# Editing a minibinder against a coral F5/8 type C domain-containing protein

Target, an F5/8 type C domain-containing protein from Scleractinia (possibly a single domain of it): MQSGKIRDNQLTASSHAKHFEAFKARLHGQSCWRSVQNDTGEFLEINFSSQKTYVNGISTQGDPQADNWTQQYYVAYYWGSVWKNLTQAYIEDVKIFQGNWDRTSTIIHPLEQRFYATAVRIYPLKWHGNIALRLELYSC

Starting minibinder, 68 residues: AEVVFRFKNEKDVKLFIEFLKEPKGRDIDTIKKAAKNILKKLKDNPDIPEEYKKELKEAYEELEKKEA

A model of the two together, with the target as the first chain:
């Protein structure tokens, strides 16, 4: 995402606040994505344009301009013509990621359970202030 | 602007080491900063085997070579 390989139209969301569009959610960027409302079920989506991508890590940051950040989230991925929730290794429970606690820190999660996907969604579960995200996905 | 990998035990450290050894496309600086942060935190942690501390340092040094 940082290199620009993912184009702006490949970043989408369930909704976005004015001036906080999904394409602004690039890690280390000067803005962020914010949903229109602070509800579970809101999501940020990264589409790999039908290209199979093996995802092995995730990093997140909060809103660089104000005290808004996502504290917990879960991940879904599109594979085999269905959306699947990323689960904890060796069990069926959905993995809950512990995210950010300030505007600027980068919280990195190497994935225990890695997956192939053509698209990925991040679903915020807890937040401070408003839902806000900057994001990087790592692949190998 | 700290880069933080949360770990509880040696299993988590091993997972991070494996992550460092996998091919990286971009954002290598963030990954390097995470590795340095972990090495600093592990210096005083008696619960993590010295073998893993050494392995992490070696993986980090390999990343430094690939930046060129």
């Amino acid at each position: 995402m940082q290199s620009g390989k993912i184009r702006d139209n490949q970043l989408t969301a369930s909704s976005h606040a004015k001036h906080f569009e999904a394409f602004k959610a690039r890690l280390h960027g000067q803005s962020c994505w914010r949903s229109v409302q602070n509800d579970t079920g809101e999501f940020l989506e990264i589409n790999f344009s039908s290209q199979k991508t093996y995802v092995n890590g995730i990093s997140t940051q909060g809103d660089p301009q104000a005290d808004n950040w996502t504290q917990q989230y879960y991940v879904a991925y599109y594979w085999g013509s269905v959306w699947k929730n990323l689960t904890q290794a060796y069990i069926e429970d959905v993995k809950i990621f512990q995210g950010n606690w300030d505007r600027t820190s980068t919280i990195i999660h190497p994935l225990e359970q890695r997956f192939y996907a053509t698209a990925v969604r991040i679903y915020p579960l807890k937040w401070h202030g408003n839902i806000a995200l900057r994001l990087e996905l790592y692949s190998c | 602007a700290e880069v933080v990998f949360r770990f509880k035990n040696e299993k988590d450290v091993k997972l991070f080491i494996e992550f460092l050894k996998e091919p990286k496309g971009r954002d290598i600086d963030t990954i390097k900063k995470a590795a340095k942060n972990i090495l600093k935190k592990l210096k005083d942690n008696p619960d993590i085997p010295e073998e893993y501390k050494k392995e992490l340092k070696e993986a980090y040094e390999e990343l430094e070579k690939k930046e060129a």

The site centres on the target strand running from Thr104 to Pro110, together with nearby Asn56, Arg114 and Tyr138. The binder's N-terminal segment hydrogen-bonds to that strand, backbone to backbone. Its first helix lays Leu15, Phe16 and Phe19 against target Pro110, while the following loop and second helix reach target His28 and Tyr138.

All structures and changes in binding here come from computation, and none is measured. Each trial edits the current lead, initially the starting design, and is compared with it.

## Trial 1: Leu15→Ile + Arg26→Glu

This pair is expected to reduce affinity sharply. The binder adopts a different pose, with Ile15 keeping target Pro110 but trading Leu111 and Glu112 for Asn56 and Tyr138. Glu26 escapes the like-charge pairing of Arg26 with target Lys5, yet only grazes target Gln30. Either edit could be behind the move.

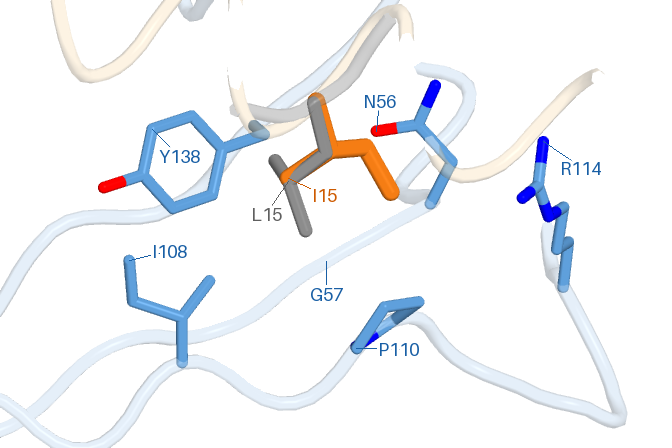
Leu15→Ile near target Asn56, Pro110 and Tyr138, with the old binder laid onto the new pose (old side chain gray, new one orange, target residues blue). Each close-up shows one of several predicted models, with close polar atoms joined by dashes; some don't hold up in repeat predictions, and the text doesn't count them.

## Trial 2: Val3→Ile + Phe5→Asn + Phe16→Lys

A large loss of affinity is predicted, and the binder has no reliable placement. In the lead, Val3 rests on target Thr106 and both phenylalanines on target Pro110. Aromatic rings suit proline's nonpolar face, so exchanging two for polar side chains is a plausible cause.

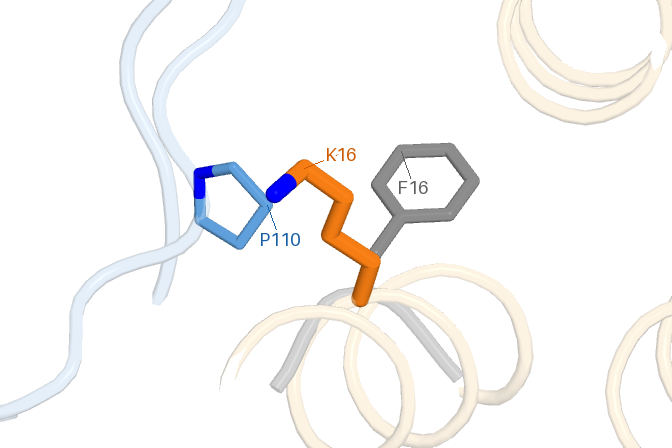
Phe16→Lys beside target Pro110, with the variant laid onto the earlier pose.

## Trial 3: Leu15→Trp + Phe19→Leu

These edits are expected to reduce affinity. The pose shifts, and Trp15 takes over the target surface that Phe19 covered (Asn56, Ile108, Pro110 and Tyr138), adding a hydrogen bond to Asn56. Leu19 retains only Tyr138, and binder Arg6 loses its hydrogen bonds to the target backbone. A ring supplied from one helical turn away apparently does not make up for the rearrangement.

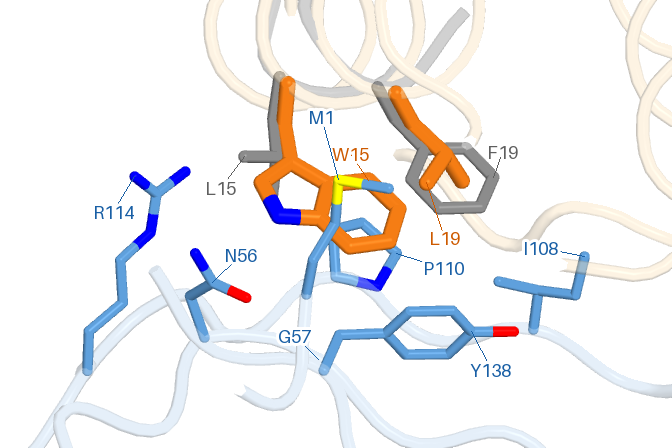
Leu15→Trp + Phe19→Leu near target Asn56, Ile108, Pro110 and Tyr138, with the old binder laid onto the new pose.

## Trial 4: Ala1→Val + Glu22→Arg + Ile31→Leu

Predicted affinity falls steeply. Glu22 forms a hydrogen bond with target Asn56 and a salt bridge with target Arg114, whereas Arg22 loses both and brings two positive charges together. That repulsion is the likeliest explanation, since Val1 remains peripheral and Leu31 still meets target Tyr138.

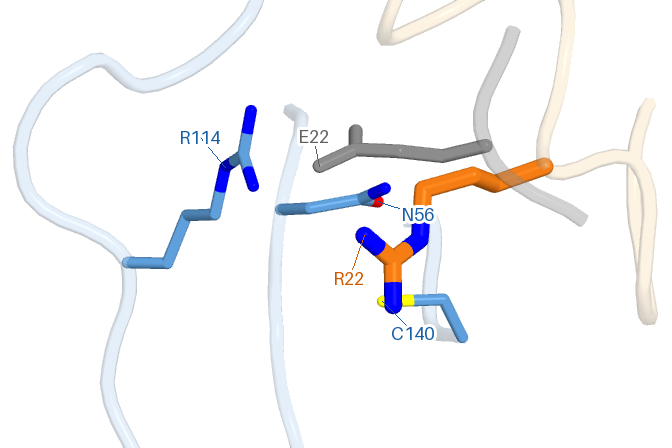
Glu22→Arg with target Asn56, Arg114 and Cys140.

## Trial 5: Ala1→Asp + Glu18→Lys + Phe19→Tyr

The three are expected to reduce affinity greatly, and no dependable pose emerges. Lys18 puts a positive charge where Glu18 skims target Arg114. Tyr19 adds a hydroxyl to a closely packed ring, perhaps without room or a partner for it. Neither effect can be separated from that of Asp1.

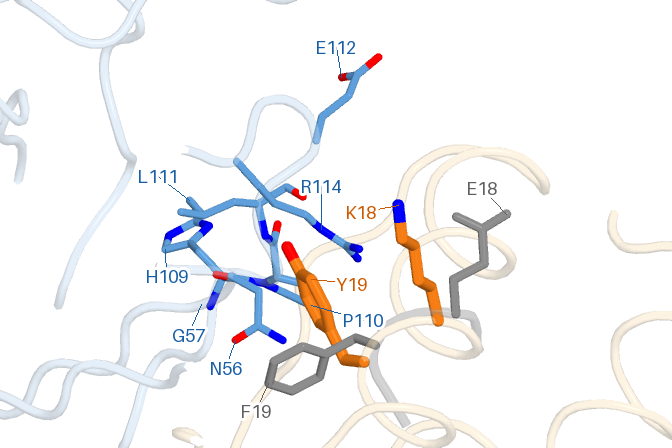
Phe19→Tyr + Glu18→Lys near target Asn56, Pro110 and Arg114, with the variant laid onto the earlier pose.

## Trial 6: Ala1→Gly + Arg6→Pro

This combination is expected to enhance affinity greatly, and it becomes the current lead. Arg6 hydrogen-bonds to the backbone of target Gln98 and Gly99 and leans on Trp101. Pro6 gives those up, stays against Gln98 and settles onto target Ile107 and His109, while binder Phe5 gains target Ile108.

Proline's rigid ring may hold this segment in a shape that fits the strand. Gly1 only brushes target Thr104, as alanine does, though its contribution is not isolated.

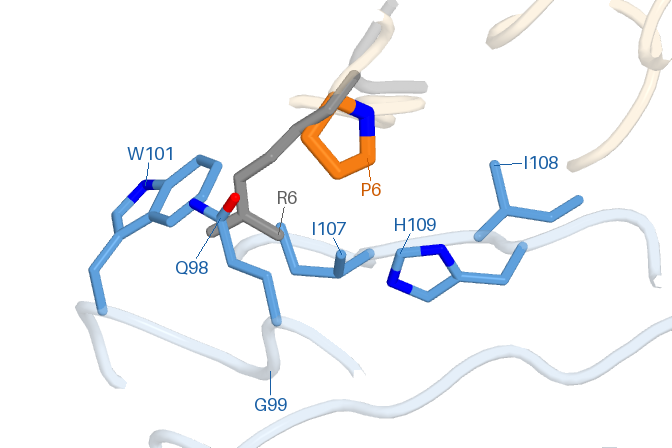
Arg6→Pro with target Gln98, Trp101, Ile107 and His109.

## Trial 7: Phe19→Ile + Pro23→Ala

Affinity is expected to drop substantially. Ile19 keeps target Asn56 and Pro110 but misses Ile108 and Tyr138, and Ala23 loses proline's faint contact with target Ser139 and Cys140. Binder Glu18 gains a salt bridge to target Arg114, to no net benefit. Isoleucine seems too short to span the patch.

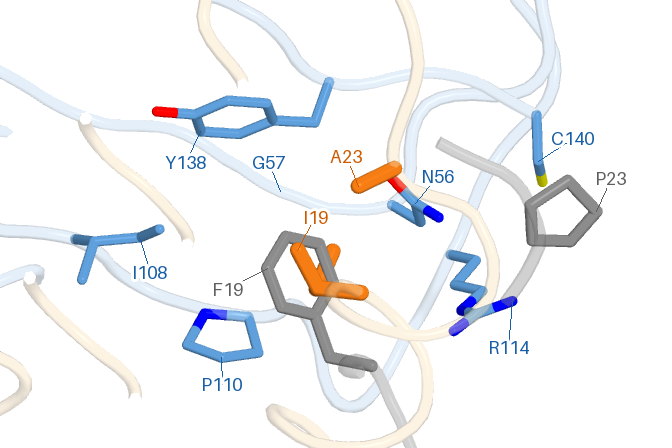
Phe19→Ile + Pro23→Ala with target Asn56, Ile108, Pro110 and Tyr138.

## Trial 8: Leu15→Phe + Phe19→Leu + Arg26→Ala

The prediction is for much lower affinity. As in trial 3, the pose shifts, the ring at 15 moves onto target Asn56, Pro110 and Tyr138, and Leu19 holds only Tyr138. Binder Pro6 loses its packing. Ala26 reaches Tyr138 but forfeits the hydrogen bonds that Arg26 makes in this lead to target Ser3 and the Leu137 backbone.

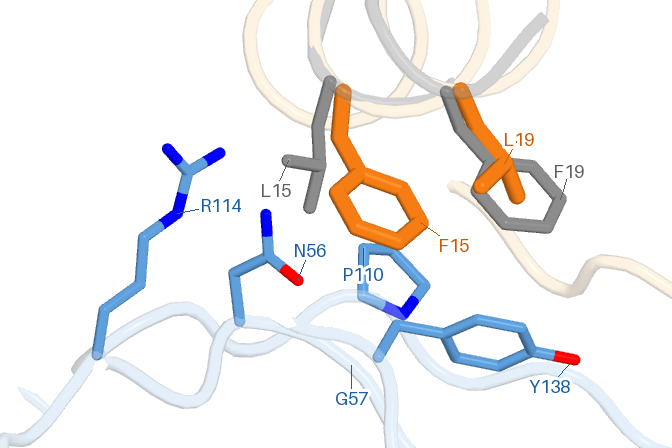
Leu15→Phe + Phe19→Leu near target Asn56, Pro110 and Tyr138, with the old binder laid onto the new pose.

## Trial 9: Glu22→Ser + Pro23→Tyr + Ile38→Gln

Together these are expected to reduce affinity. Ser22 preserves the hydrogen bond to target Asn56, and the salt bridge to Arg114 passes to binder Glu18. Tyr23 gains target Tyr138, but binder Phe5 loses target Ile108. Position 38 has no stable target contact in either form, so any effect there would be indirect, perhaps through the fold.

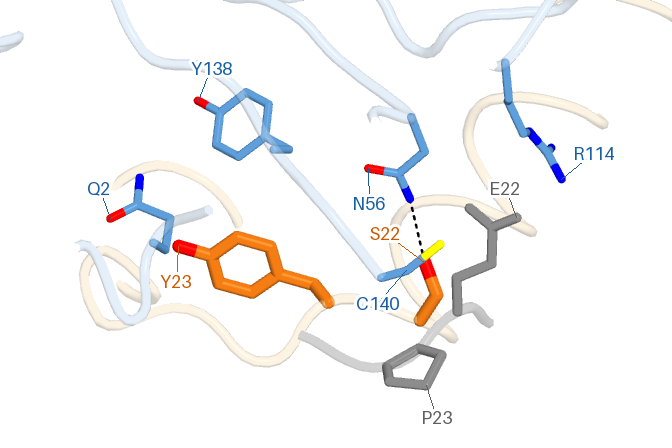
Glu22→Ser + Pro23→Tyr with target Asn56, Arg114 and Tyr138.

## Trial 10: Val3→Tyr + Pro6→Leu + Phe19→Asn

Computed affinity is far lower, and the binder's position becomes uncertain. Three residues that rest on the target's central strand change at once. Small, polar Asn19 is a poor substitute for a ring covering target Ile108 and Pro110, and Leu6 removes proline's rigidity, so several causes are possible.

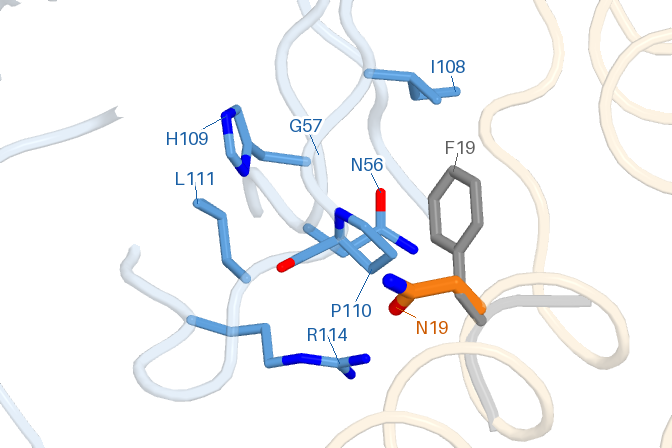
Phe19→Asn near target Asn56, Ile108 and Pro110, with the variant laid onto the earlier pose.

## Trial 11: Val3→Ser + Asp27→Ile

A marked reduction in affinity is expected. Ile27 sits against target Glu136 and Tyr138, ending the like-charge pairing of Asp27 with Glu136 but also its hydrogen bonds to His28 and Tyr138. Ser3 hardly reaches target Thr106, and binder Phe5 and Phe19 both lose target Ile108. The lost bonds and packing appear to outweigh the electrostatic relief.

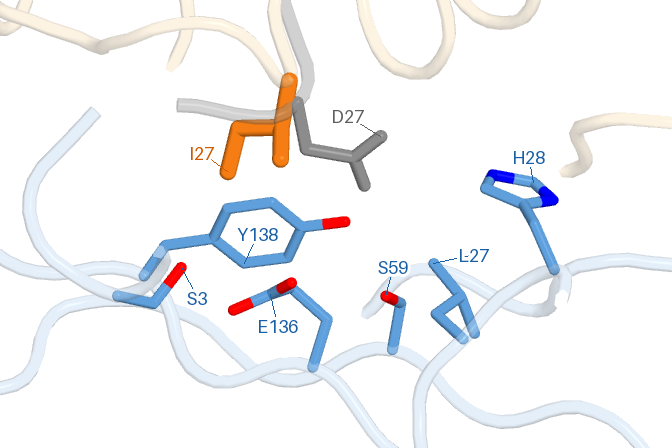
Asp27→Ile with target His28, Glu136 and Tyr138.

## Trial 12: Glu2→Lys + Val3→Pro + Asp27→Ser

This set is expected to reduce affinity severely and yields no trustworthy pose. Glu2 binds target Thr106 through its backbone, which lysine could also do, and Val3 rests on the same residue. Ser27 may be too short to replace aspartate's hydrogen bonds to target His28 and Tyr138, but the cause remains unresolved.

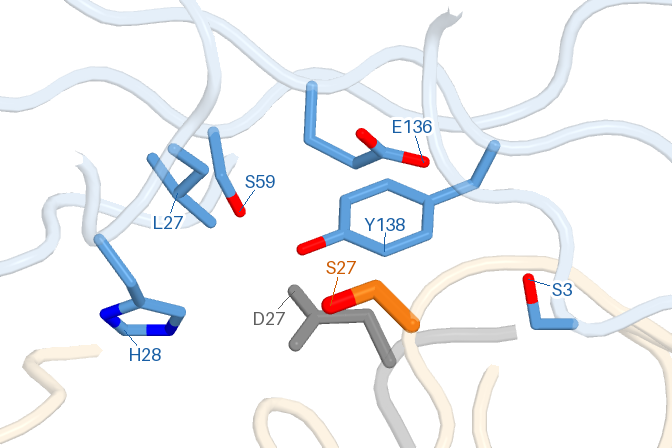
Asp27→Ser with target His28, Glu136 and Tyr138.

## Trial 13: Gly1→Gln + Arg26→Thr + Ile31→Tyr

Modelled affinity declines heavily. Thr26 still touches target Ser3 but makes neither of arginine's hydrogen bonds, and binder Asp27 loses its bond to target His28. Gln1 makes only glancing contacts, and Tyr31 meets target Tyr138 as isoleucine does. The loop may be losing polar contacts without gaining packing in return.

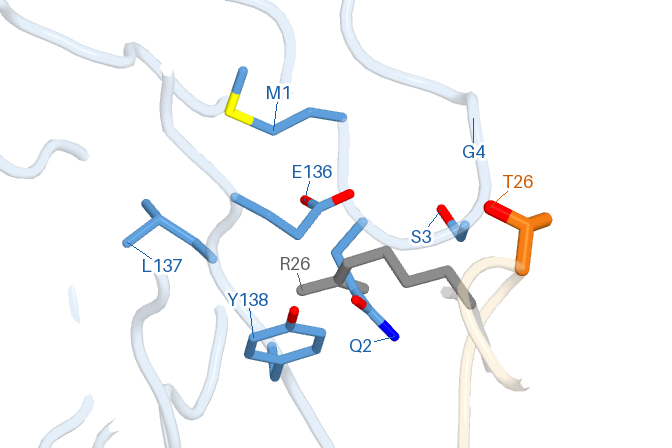
Arg26→Thr with target Ser3, Glu136 and Leu137.

## Trial 14: Glu22→Asp + Arg26→Ile + Ile48→Leu

Affinity is expected to stay about the same, and the lead is retained. The shorter Asp22 leaves the interface, but binder Glu18 picks up target Arg114 and binder Lys24 bonds to target Asn56 through the backbone. Ile26 trades arginine's hydrogen bonds for target Ile108 and Tyr138, which Phe19 vacates. Position 48 stays off the target.

Gains and losses seem to cancel, so neither Glu22 nor Arg26 looks indispensable when other contacts compensate.

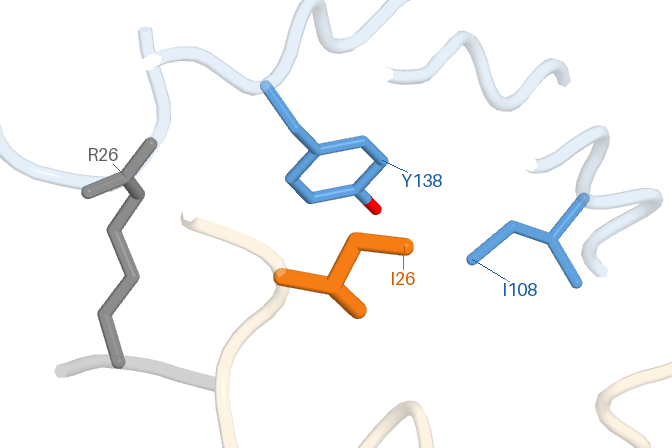
Arg26→Ile with target Ile108 and Tyr138, with the old binder laid onto the new pose.

## Trial 15: Gly1→Lys + Phe19→Lys + Pro23→Leu

These edits are expected to reduce affinity drastically, leaving no well-defined pose. Positions 1 and 23 only skim the target in the lead, so suspicion falls on Lys19. It would place a charge on the largely nonpolar patch around target Pro110, not far from positive Arg114.

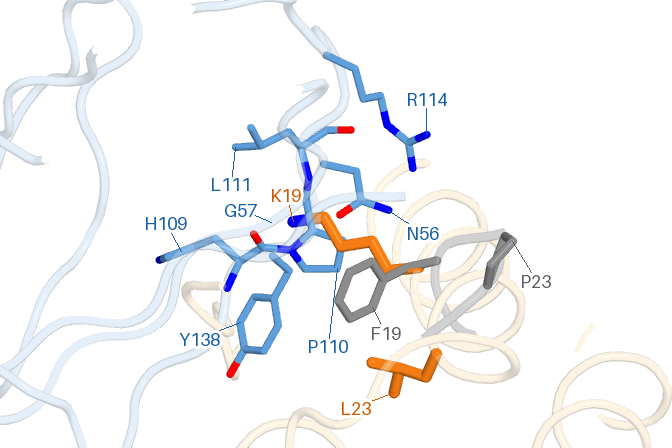
Phe19→Lys + Pro23→Leu near target Asn56, Pro110, Arg114 and Tyr138, with the variant laid onto the earlier pose.

## Trial 16: Phe5→Pro + Arg26→His

The expected result is far weaker affinity. Phe5 covers target Ile108 and Pro110, whereas Pro5 scarcely reaches Ile108, and its neighbour Pro6 slips off target Gln98 and Ile107. His26 touches target Gly4 without replacing arginine's hydrogen bonds. Both regions lose contacts with little compensation, so both may contribute.

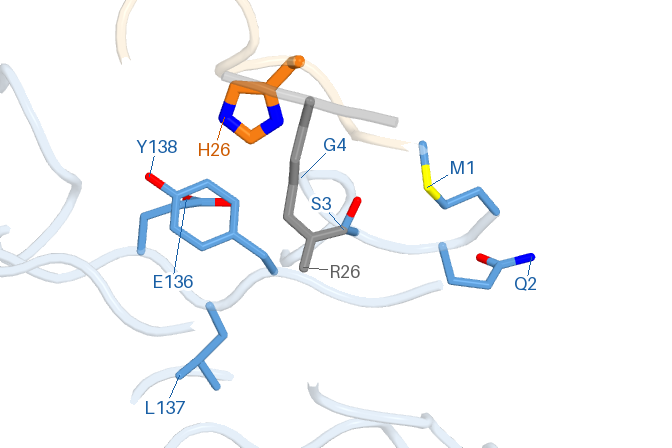
Arg26→His with target Ser3, Gly4, Glu136 and Leu137.

## Trial 17: Val3→Pro + Pro23→Tyr + Lys33→Asp

This trio is expected to enhance affinity and is carried forward as the current lead. Tyr23 packs against target Tyr138, where proline only grazes Ser139 and Cys140. Pro3 touches the target more lightly than valine, yet binder Gly1 gains a backbone hydrogen bond to target Thr104 and binder Val4 gains target Ile107. Asp33 has no lasting target contact.

Added aromatic packing and a better-seated N-terminus may outweigh small losses, such as binder Leu15 leaving target Pro110. Tyr23 and Pro3 also appear in the unfavorable trials 9 and 12, respectively, so their value cannot be judged apart from the accompanying edits.

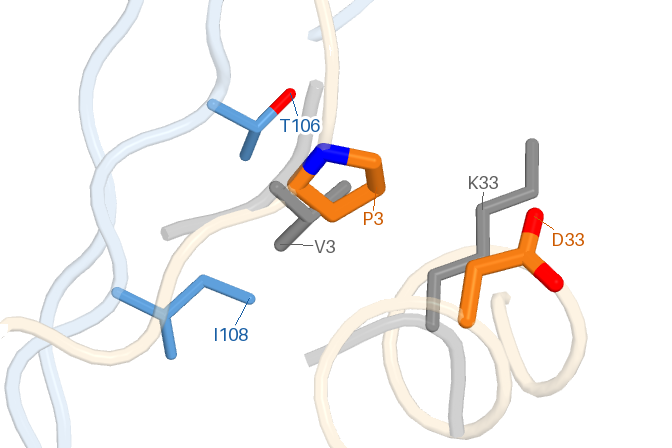
Val3→Pro + Lys33→Asp, with target Thr106 and Ile108.

## Trial 18: Pro6→Asp + Glu22→Lys

A steep fall in affinity is predicted. Asp6 abandons target Ile107 and His109, and binder Phe5 and Phe19 lose target Ile108. Lys22, like Arg22 earlier, replaces the bonds to target Asn56 and Arg114 with a positive charge beside Arg114. Poorer packing and repulsion probably both count.

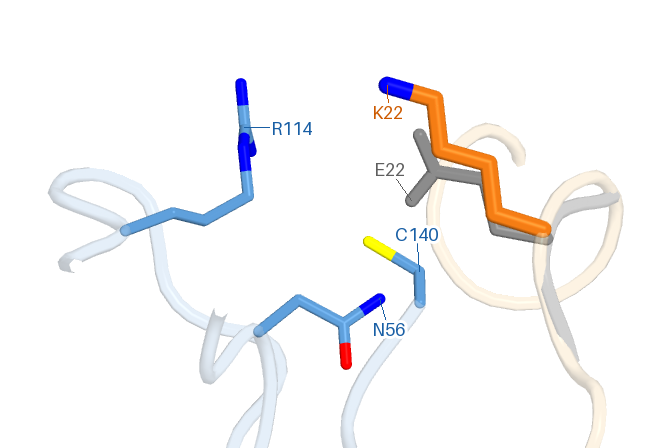
Glu22→Lys with target Asn56, Arg114 and Cys140.

## Trial 19: Glu2→Leu + Pro6→Val + Ile31→Val

These substitutions are expected to reduce affinity. Leu2 keeps the backbone hydrogen bond to target Thr106. Val6 meets target Trp101 instead of Ile107 and His109, binder Phe5 loses target Ile108, and the shorter Val31 falls away from target Tyr138. This suggests that proline's shape matters at position 6, although Val31 may share the cost.

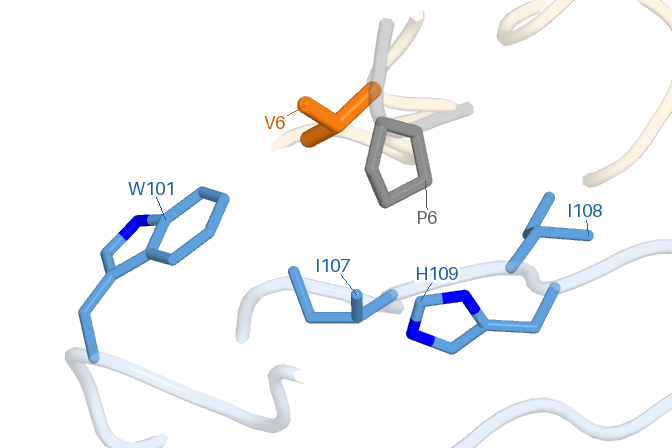
Pro6→Val with target Trp101, Ile107 and His109.

## The final design

The best design comes from trial 17 and carries Ala1→Gly + Val3→Pro + Arg6→Pro + Pro23→Tyr + Lys33→Asp. Its interface is modelled with confidence, and it is expected to have much higher affinity than the starting design.

Final sequence: GEPVFPFKNEKDVKLFIEFLKEYKGRDIDTIKDAAKNILKKLKDNPDIPEEYKKELKEAYEELEKKEA

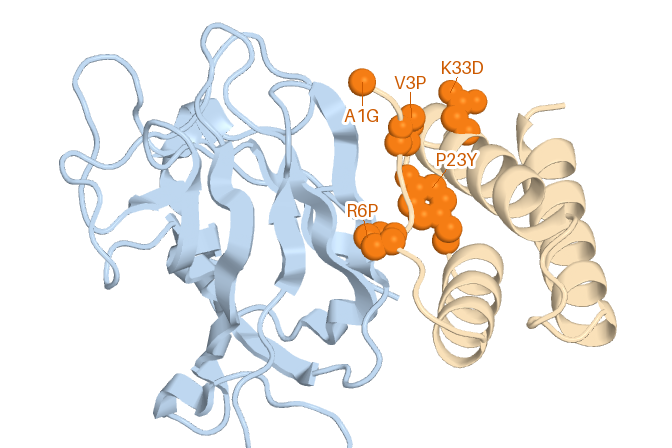
The whole final complex, with the target pale blue, the binder pale orange and side chains that differ from the start as orange spheres.

## What this target wants from a binder

The predictions favor an N-terminal segment that follows the target's Thr104–Pro110 strand, with backbone hydrogen bonds from binder positions 1, 2 and 4. Proline at 6 fits against target Ile107 and His109. Phenylalanines at 5, 16 and 19 cover target Pro110, and Phe19 also spans target Asn56, Ile108 and Tyr138. Every variant replacing Phe19 fares worse, although always alongside other edits.

Around this core, the models favor an acidic side chain at 18 or 22 for target Arg114, hydrogen-bonding Asp27 and Thr30 for target His28, and Tyr23 and Ile31 against target Tyr138. Position 26 can exchange polar contacts for nonpolar packing in at least one combination.

The predictions argue against positive charge near target Arg114, smaller or polar replacements for the phenylalanines, losing Pro6, and moving the aromatic ring from 19 to 15. Because the edits come in groups, these preferences are inferences from recurring patterns.